A nanobody against intraflagellar transport protein 25 homolog

An aspartate on a β-strand gave this site its character, placing a negative charge between a glycine-rich loop and a nonpolar patch of phenylalanine and leucine. It belonged to the intraflagellar transport protein 25 homolog of Gamasina mites, the target of a nanobody design. All structures and outcomes described here were computed predictions, and real binding may differ.

Target sequence: MGFEYDVTMVSSYDTLYPCENITNGSGAGFWTTTGTYPQCLVITLKETTHVKSLELFSCNVKGLRIEGSASESEALNFEEITQQEIPPGNLQKTTVSDINGDFKHLKFDILSGHEHFASIHDLTVMNG

Starting nanobody: EVQLVESGGGLVQAGGSLRLSCVASGITFGNGRTAWYRQPPGNERDWVATILAELTTYADSVKGRFTVSRDNAKNTLYLQMNSLEPEDTATYYCWDRRNNIWGQGTLVTVSS

Folding the sequences together gives this model.
């Protein structure tokens, strides 16, 4: 069972692909990068939540760093959860397990890509 | 009532093919994330394949042999399974992310 979240910040934006479309697994759209790497996206959970695992569906992401913050305010003190290199594929599935932290915000840093553009299609935050 | 119903499972000889179907009622798949999982006898449920909009991804063990697809006009998710191996023996389930609902499963048995 995934937790609800909002996309609260993106480092780049294409009006044809509004990032709000990736919430709750609707499949209506995706967020795409529109500039040079690195690029990032931040999601904010409805409340500070004990996060056990994350699941990310994406395209063309290569270097990925995921960070979390328990900050209730806008001063977001992120700490690194993981950094990975993602193999190429038509649709990439990335699972991060054994996270044992309380977070309000999660930041997804796309450090590099397999192509000029990368995209995030779905994010699931799980306690279990 | 919201439900997913798998069909198309059965006994097949190694090297053979099967096509599984998952029909949704009470919801529509649309462009949402839907997936096939399988549970081999006595084992945990394993991810097989995902479709999200028109994009697909597969577990390494089935890549090149299985194809997931969706027909939105029929509100049906498919799994085409080719070059079946005894290790593919499992109960196959479909799953819809948005509604967090599973089907009842369809048994596939691959004999050598």
């Amino acid at each position: 069972m995934g937790f609800e979240y909002d996309v609260t910040m993106v480092s780049s934006y294409d009006t044809l692909y509004p990032c709000e479309n990736i919430t709750n697994g609707s499949g209506a759209g995706f967020w795409t990068t529109t500039g040079t790497y690195p690029q990032c996206l931040v999601i904010t959970l409805k409340e500070t939540t004990h996060v056990k695992s994350l699941e990310l569906f994406s395209c063309n992401v290569k270097g990925l760093r995921i960070e979390g913050s328990a900050s209730e305010s806008e001063a977001l003190n992120f700490e690194e959860i993981t950094q990975q290199e993602i193999p190429p594929g038509n649709l990439q599935k990335t699972t991060v397990s054994d996270i044992n932290g309380d977070f309000k915000h999660l930041k997804f840093d796309i450090l590099s890509g397999h192509e000029h553009f990368a995209s995030i299609h779905d994010l699931t935050v799980m306690n279990g | 009532e919201v439900q997913l119903v798998e069909s198309g499972g059965g006994l097949v000889q190694a090297g053979g093919s099967l096509r599984l179907s998952c029909v949704a009622s009470g919801i529509t798949f649309g462009n949402g994330r839907t997936a096939w999982y399988r549970q081999p006898p006595g084992n945990e449920r394993d991810w097989v394949a995902t479709i999200l909009a028109e994009l697909t991804t597969y577990a390494d063990s089935v890549k090149g042999r299985f194809t997931v697809s969706r027909d939105n006009a029929k509100n049906t998710l498919y799994l085409q399974m080719n070059s079946l191996e005894p290790e593919d023996t499992a109960t196959y389930y479909c799953w819809d992310r948005r509604n967090n609902i599973w089907g009842q499963g369809t048994l596939v048995t691959v004999s050598s």

Residues are numbered sequentially along each chain, without an antibody scheme, and all edits were to the binder. Initially, binder R33 in CDR1 and R97 in CDR3 both formed salt bridges with that aspartate, D122. The binder's CDR2 lay against target F57, L91 and H121.

Taken on its own, the first edit, R33Y, was predicted to disfavor binding strongly. The arginine had paired with target E55 and D122, rested on F57 and hydrogen-bonded to T124. The tyrosine candidate could not be placed reliably, perhaps because its rigid ring was too broad for the space.

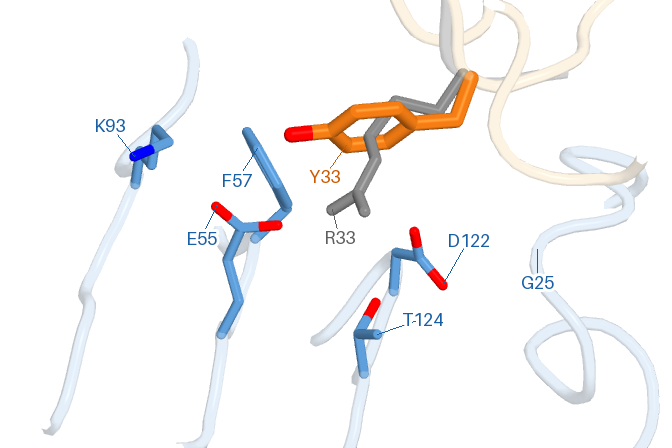
R33Y laid onto the earlier pose, with the old side chain gray, the new one orange and target residues, including E55, F57 and D122, blue. Here and below, any dashes link polar atoms that lie close in one sampled model; the text follows the consensus of the predictions, so the two can differ.

The L55H substitution in CDR2 greatly reduced predicted affinity. Leucine had lain against target L91, an ordinary hydrophobic pairing that a polar imidazole might serve poorly. No dependable pose emerged to confirm this.

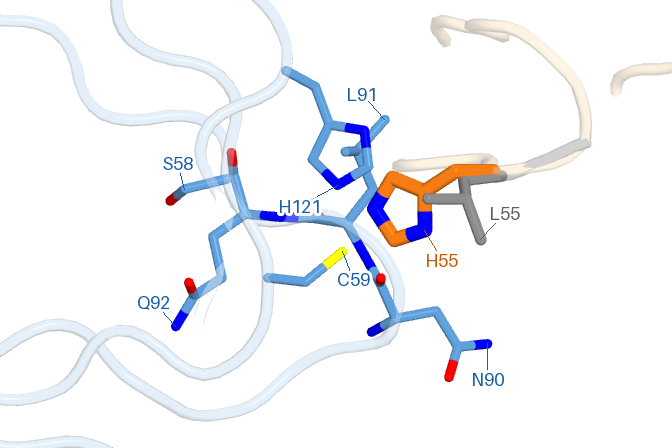
L55H laid onto the earlier pose, near target C59, L91 and H121.

For L52H with N100F, the computed binding outlook was strongly negative. Binder L52 in CDR2 had touched target H121, and binder N100 in CDR3 had touched target M1. The new arrangement was uncertain, and neither edit could be blamed separately.

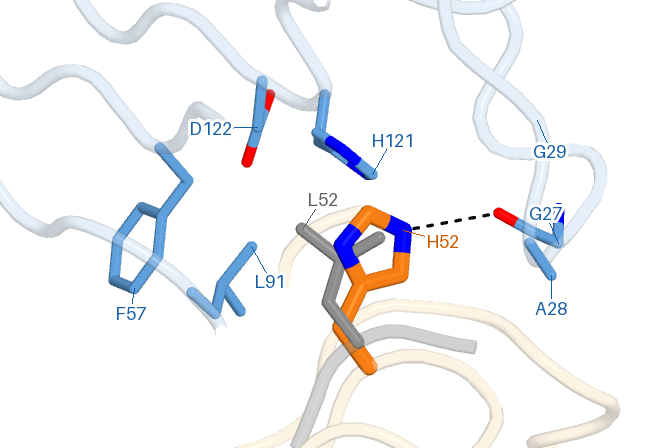
L52H beside target G27, F57, L91 and H121.

The model indicated improved binding for R33Q with T57A. Glutamine stayed against target F57 and hydrogen-bonded to D122, giving up the salt bridges and the bond to T124. In CDR2, alanine still touched target L91 but lost threonine's contact with F57 and its hydrogen bond to the L91 backbone. Binder R97 also lost a bond to the backbone of target L123. These losses did not explain the gain, but both edits were carried forward in the best design so far.

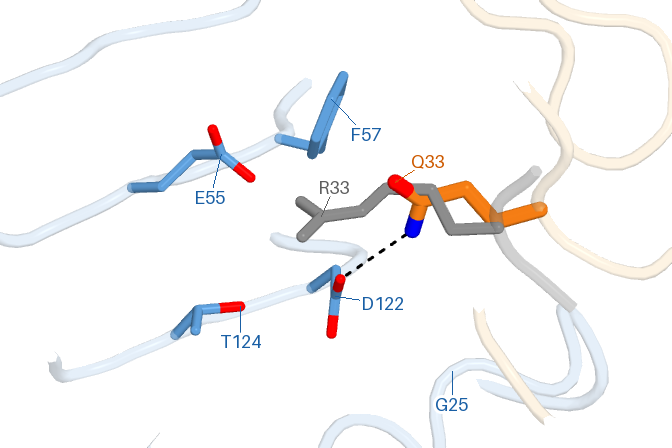
R33Q with target E55, F57, D122 and T124.

Taken together, N31T and T56A appeared neutral for predicted binding. In CDR1, threonine settled against target G27, which asparagine had only grazed. In CDR2, position 56 bonded to target N90 and L91 through its backbone, so alanine could do the same. Binder R97 gained a bond to the backbone of target N24, while binder N100 left target M1. The pair was not kept.

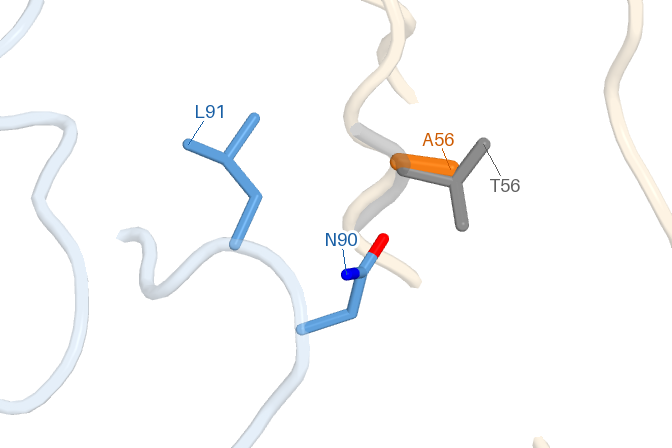
T56A alongside target N90 and L91.

The L52N substitution sharply lowered expected affinity. In the best design so far, this leucine only brushed target G27, L91 and H121, yet with asparagine there was no convincing pose. Such light contacts did not account for so large a loss.

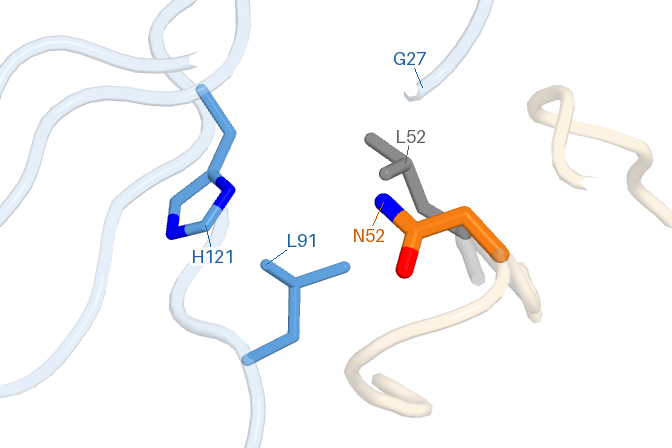
L52N laid onto the earlier pose, with target G27, L91 and H121.

The predicted binding outlook for L55N was much poorer. Leucine had fitted against both C59 and L91 of the target, whereas asparagine reached only L91. An amide of similar size was probably a poor substitute because it must shed water to lie on a nonpolar surface.

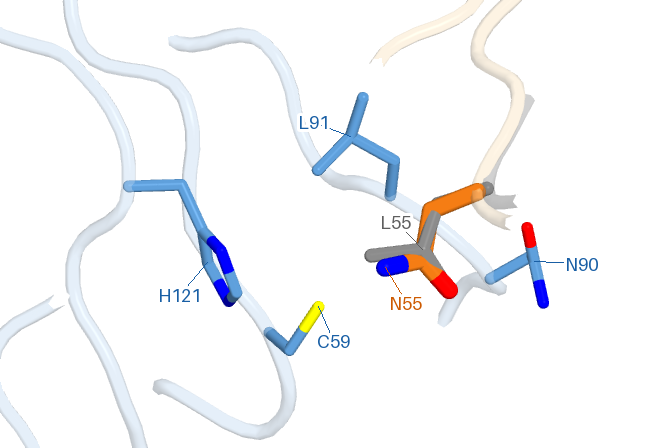
L55N facing target C59, N90 and L91.

Modelling of L55A indicated impaired binding, though less severely than with asparagine. Alanine touched target N90 and L91 but lost C59. The comparison suggested that shrinking this side chain was costly, and making it polar more so.

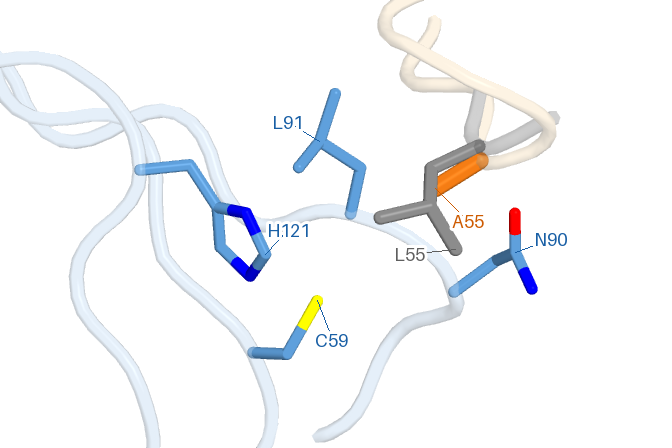
L55A facing target C59, N90 and L91.

In combination, L55H and A57V were predicted to disfavor binding heavily. Both original residues had leaned on target L91, the leucine also on C59, and the candidate had no trustworthy placement. Histidine had already fared badly alone in the starting design, so little could be concluded about valine.

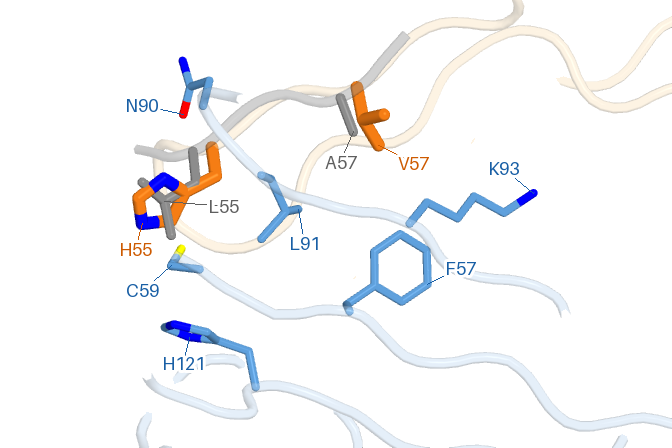
L55H and A57V near target F57, C59 and L91.

The R97S substitution reduced modelled affinity. Arginine had lain along target G25, formed a salt bridge with D122 and hydrogen-bonded to T124. Serine made no lasting contact, presumably being too short to reach from CDR3.

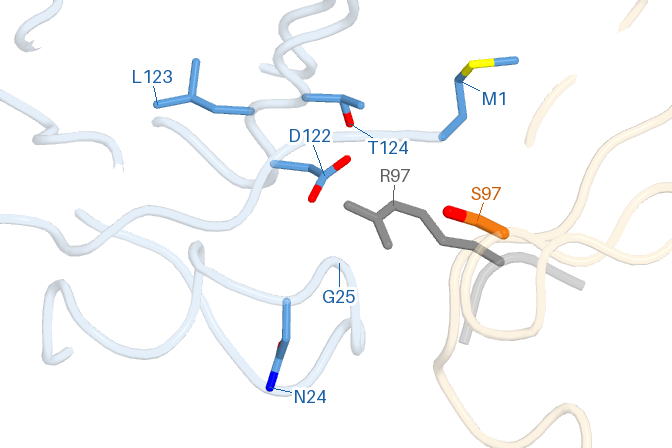
R97S opposite target G25, D122 and T124.

By itself, Q33L was predicted to favor binding. Leucine kept the contact with target F57 and rested against D122 instead of hydrogen-bonding to it, while its backbone gained a bond to the backbone of target G25. A nonpolar side chain plausibly suited the phenyl ring, with binder R97 still answering the aspartate's charge. This candidate became the best design so far.

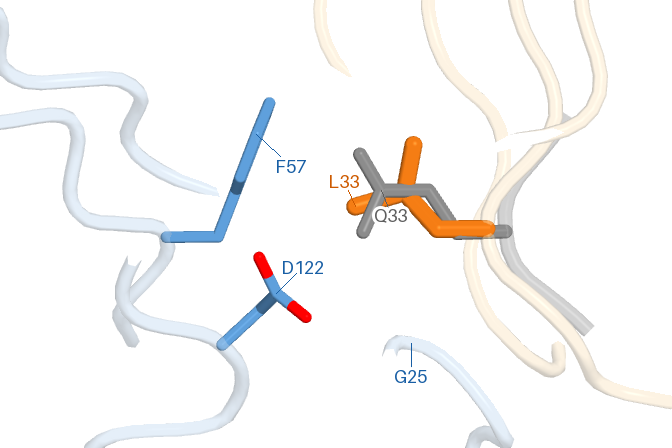
Q33L among target G25, F57 and D122.

The G32V and L33V substitutions together cut predicted affinity severely. Binder V32 pressed on target S26, where glycine had only skimmed the loop. Binder V33 kept the backbone bond to target G25 and lay against it, but lost F57 and D122. Either its shorter reach or the loss of glycine's flexibility could have been responsible.

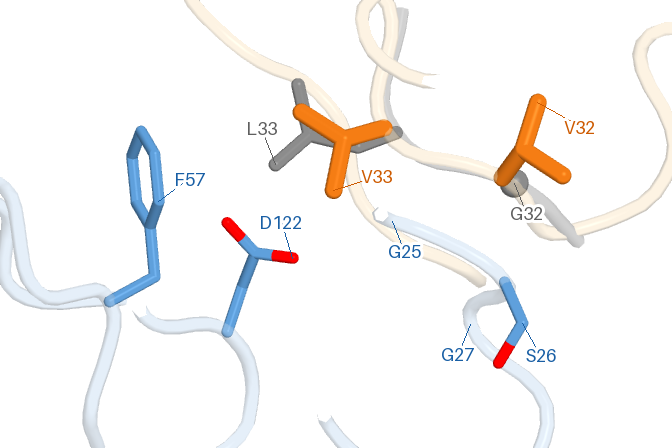
G32V and L33V with target G25, S26, F57 and D122.

For A53R, the computed binding outlook was positive. Alanine at this CDR2 position had made no persistent contact. Arginine reached target G27, lying against it and hydrogen-bonding to its backbone, and also bonded to target H121. Its length and hydrogen-bond donors apparently recruited partners beyond a methyl group's range. The edit joined the best design so far.

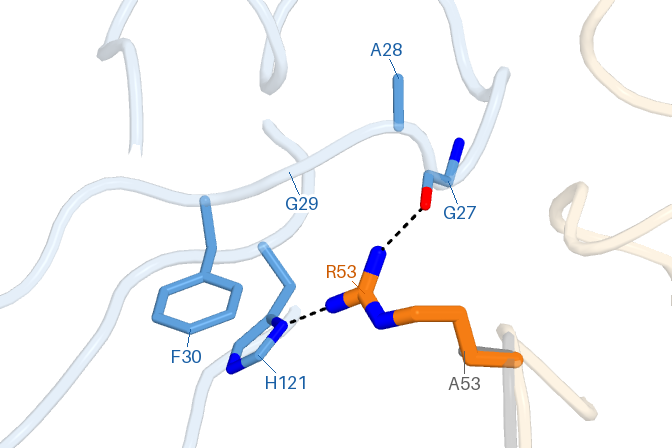
A53R beside target G27, A28, G29 and H121.

The model showed essentially unaltered binding for N31T with T56N. Threonine turned a glancing contact into a hydrogen bond to the backbone of target S26, and binder G32 gained a backbone bond there too. Binder N56 preserved the main-chain bonds to target N90 and L91. The added bonds brought no evident benefit, and neither edit was retained.

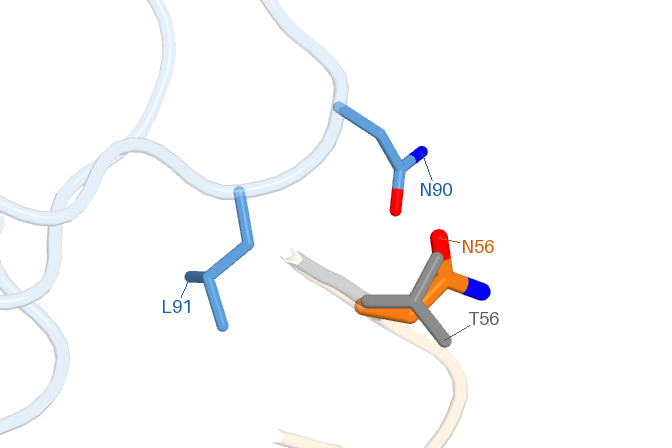
T56N alongside target N90 and L91.

Considered alone, R97Y was expected to disfavor binding strongly. Tyrosine still touched target N24 and G25 and bonded to T124, but lost arginine's salt bridge with D122 and its bond to the L123 backbone. A new contact between binder L55 and target H121 did not compensate. Tyrosine's loss was larger than serine's had been, perhaps reflecting its bulk, although the parent designs differed.

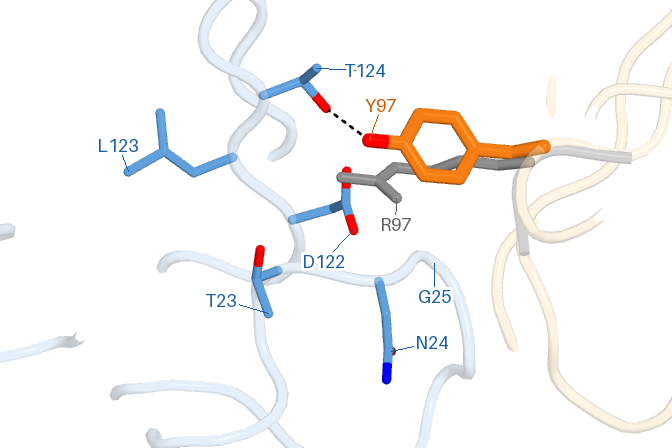
R97Y opposite target N24, G25, D122 and T124.

The L55S and R97Q substitutions greatly weakened predicted affinity. Serine kept target L91 but lost C59, and glutamine hydrogen-bonded to target D122 and T124 without pairing charges. Binder T56 lost its backbone bonds to target N90 and L91, although binder R53 gained a bond to the backbone of target G29. The damage could not be divided between the edits.

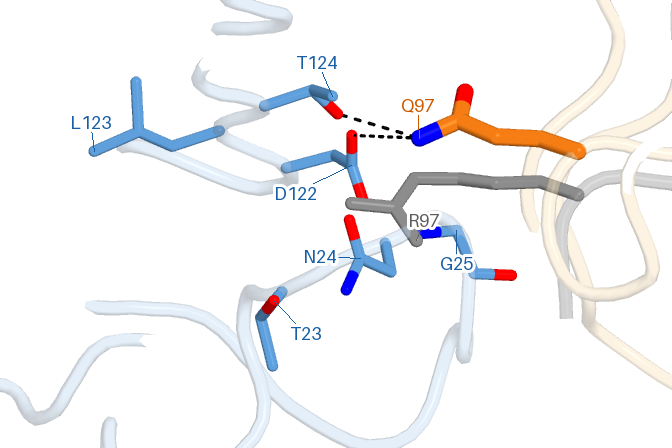
R97Q opposite target N24, G25, D122 and T124.

The best design overall carried R33L (by way of glutamine), A53R and T57A. It was predicted to bind far better than the starting nanobody, with a confidently modelled interface.

Final nanobody: EVQLVESGGGLVQAGGSLRLSCVASGITFGNGLTAWYRQPPGNERDWVATILRELTAYADSVKGRFTVSRDNAKNTLYLQMNSLEPEDTATYYCWDRRNNIWGQGTLVTVSS

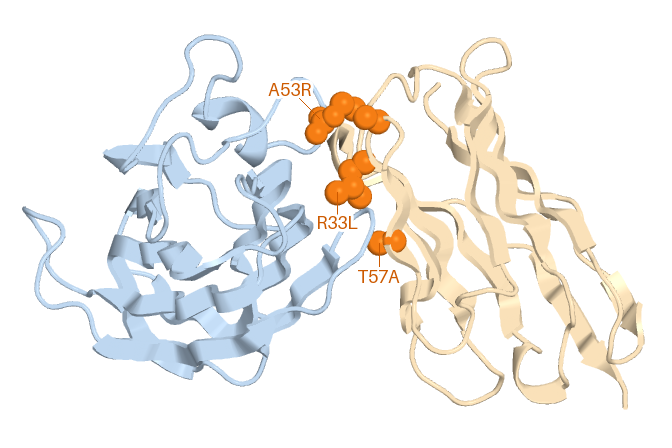
The whole final complex, with the target pale blue, the binder pale orange and the side chains changed by R33L, A53R and T57A as orange spheres.

The predictions favored a binder that met target D122 with arginine at position 97 and covered the nearby nonpolar surface with leucines: binder L33 on target F57, binder L55 on target C59 and L91, and binder L52 beside target H121. They also favored arginine at binder position 53, reaching target G27 and H121. Binder position 56 worked through its backbone and, like position 31, tolerated the changes tried. Alanine sufficed at binder position 57, though its own contribution was never isolated.

The changes to avoid, on the same predictions, were polar residues at binder positions 52 and 55, a small side chain at 55, tyrosine at 33, paired valines at 32 and 33, and loss of the arginine at 97. Additional hydrogen bonds alone were no assurance of better predicted binding.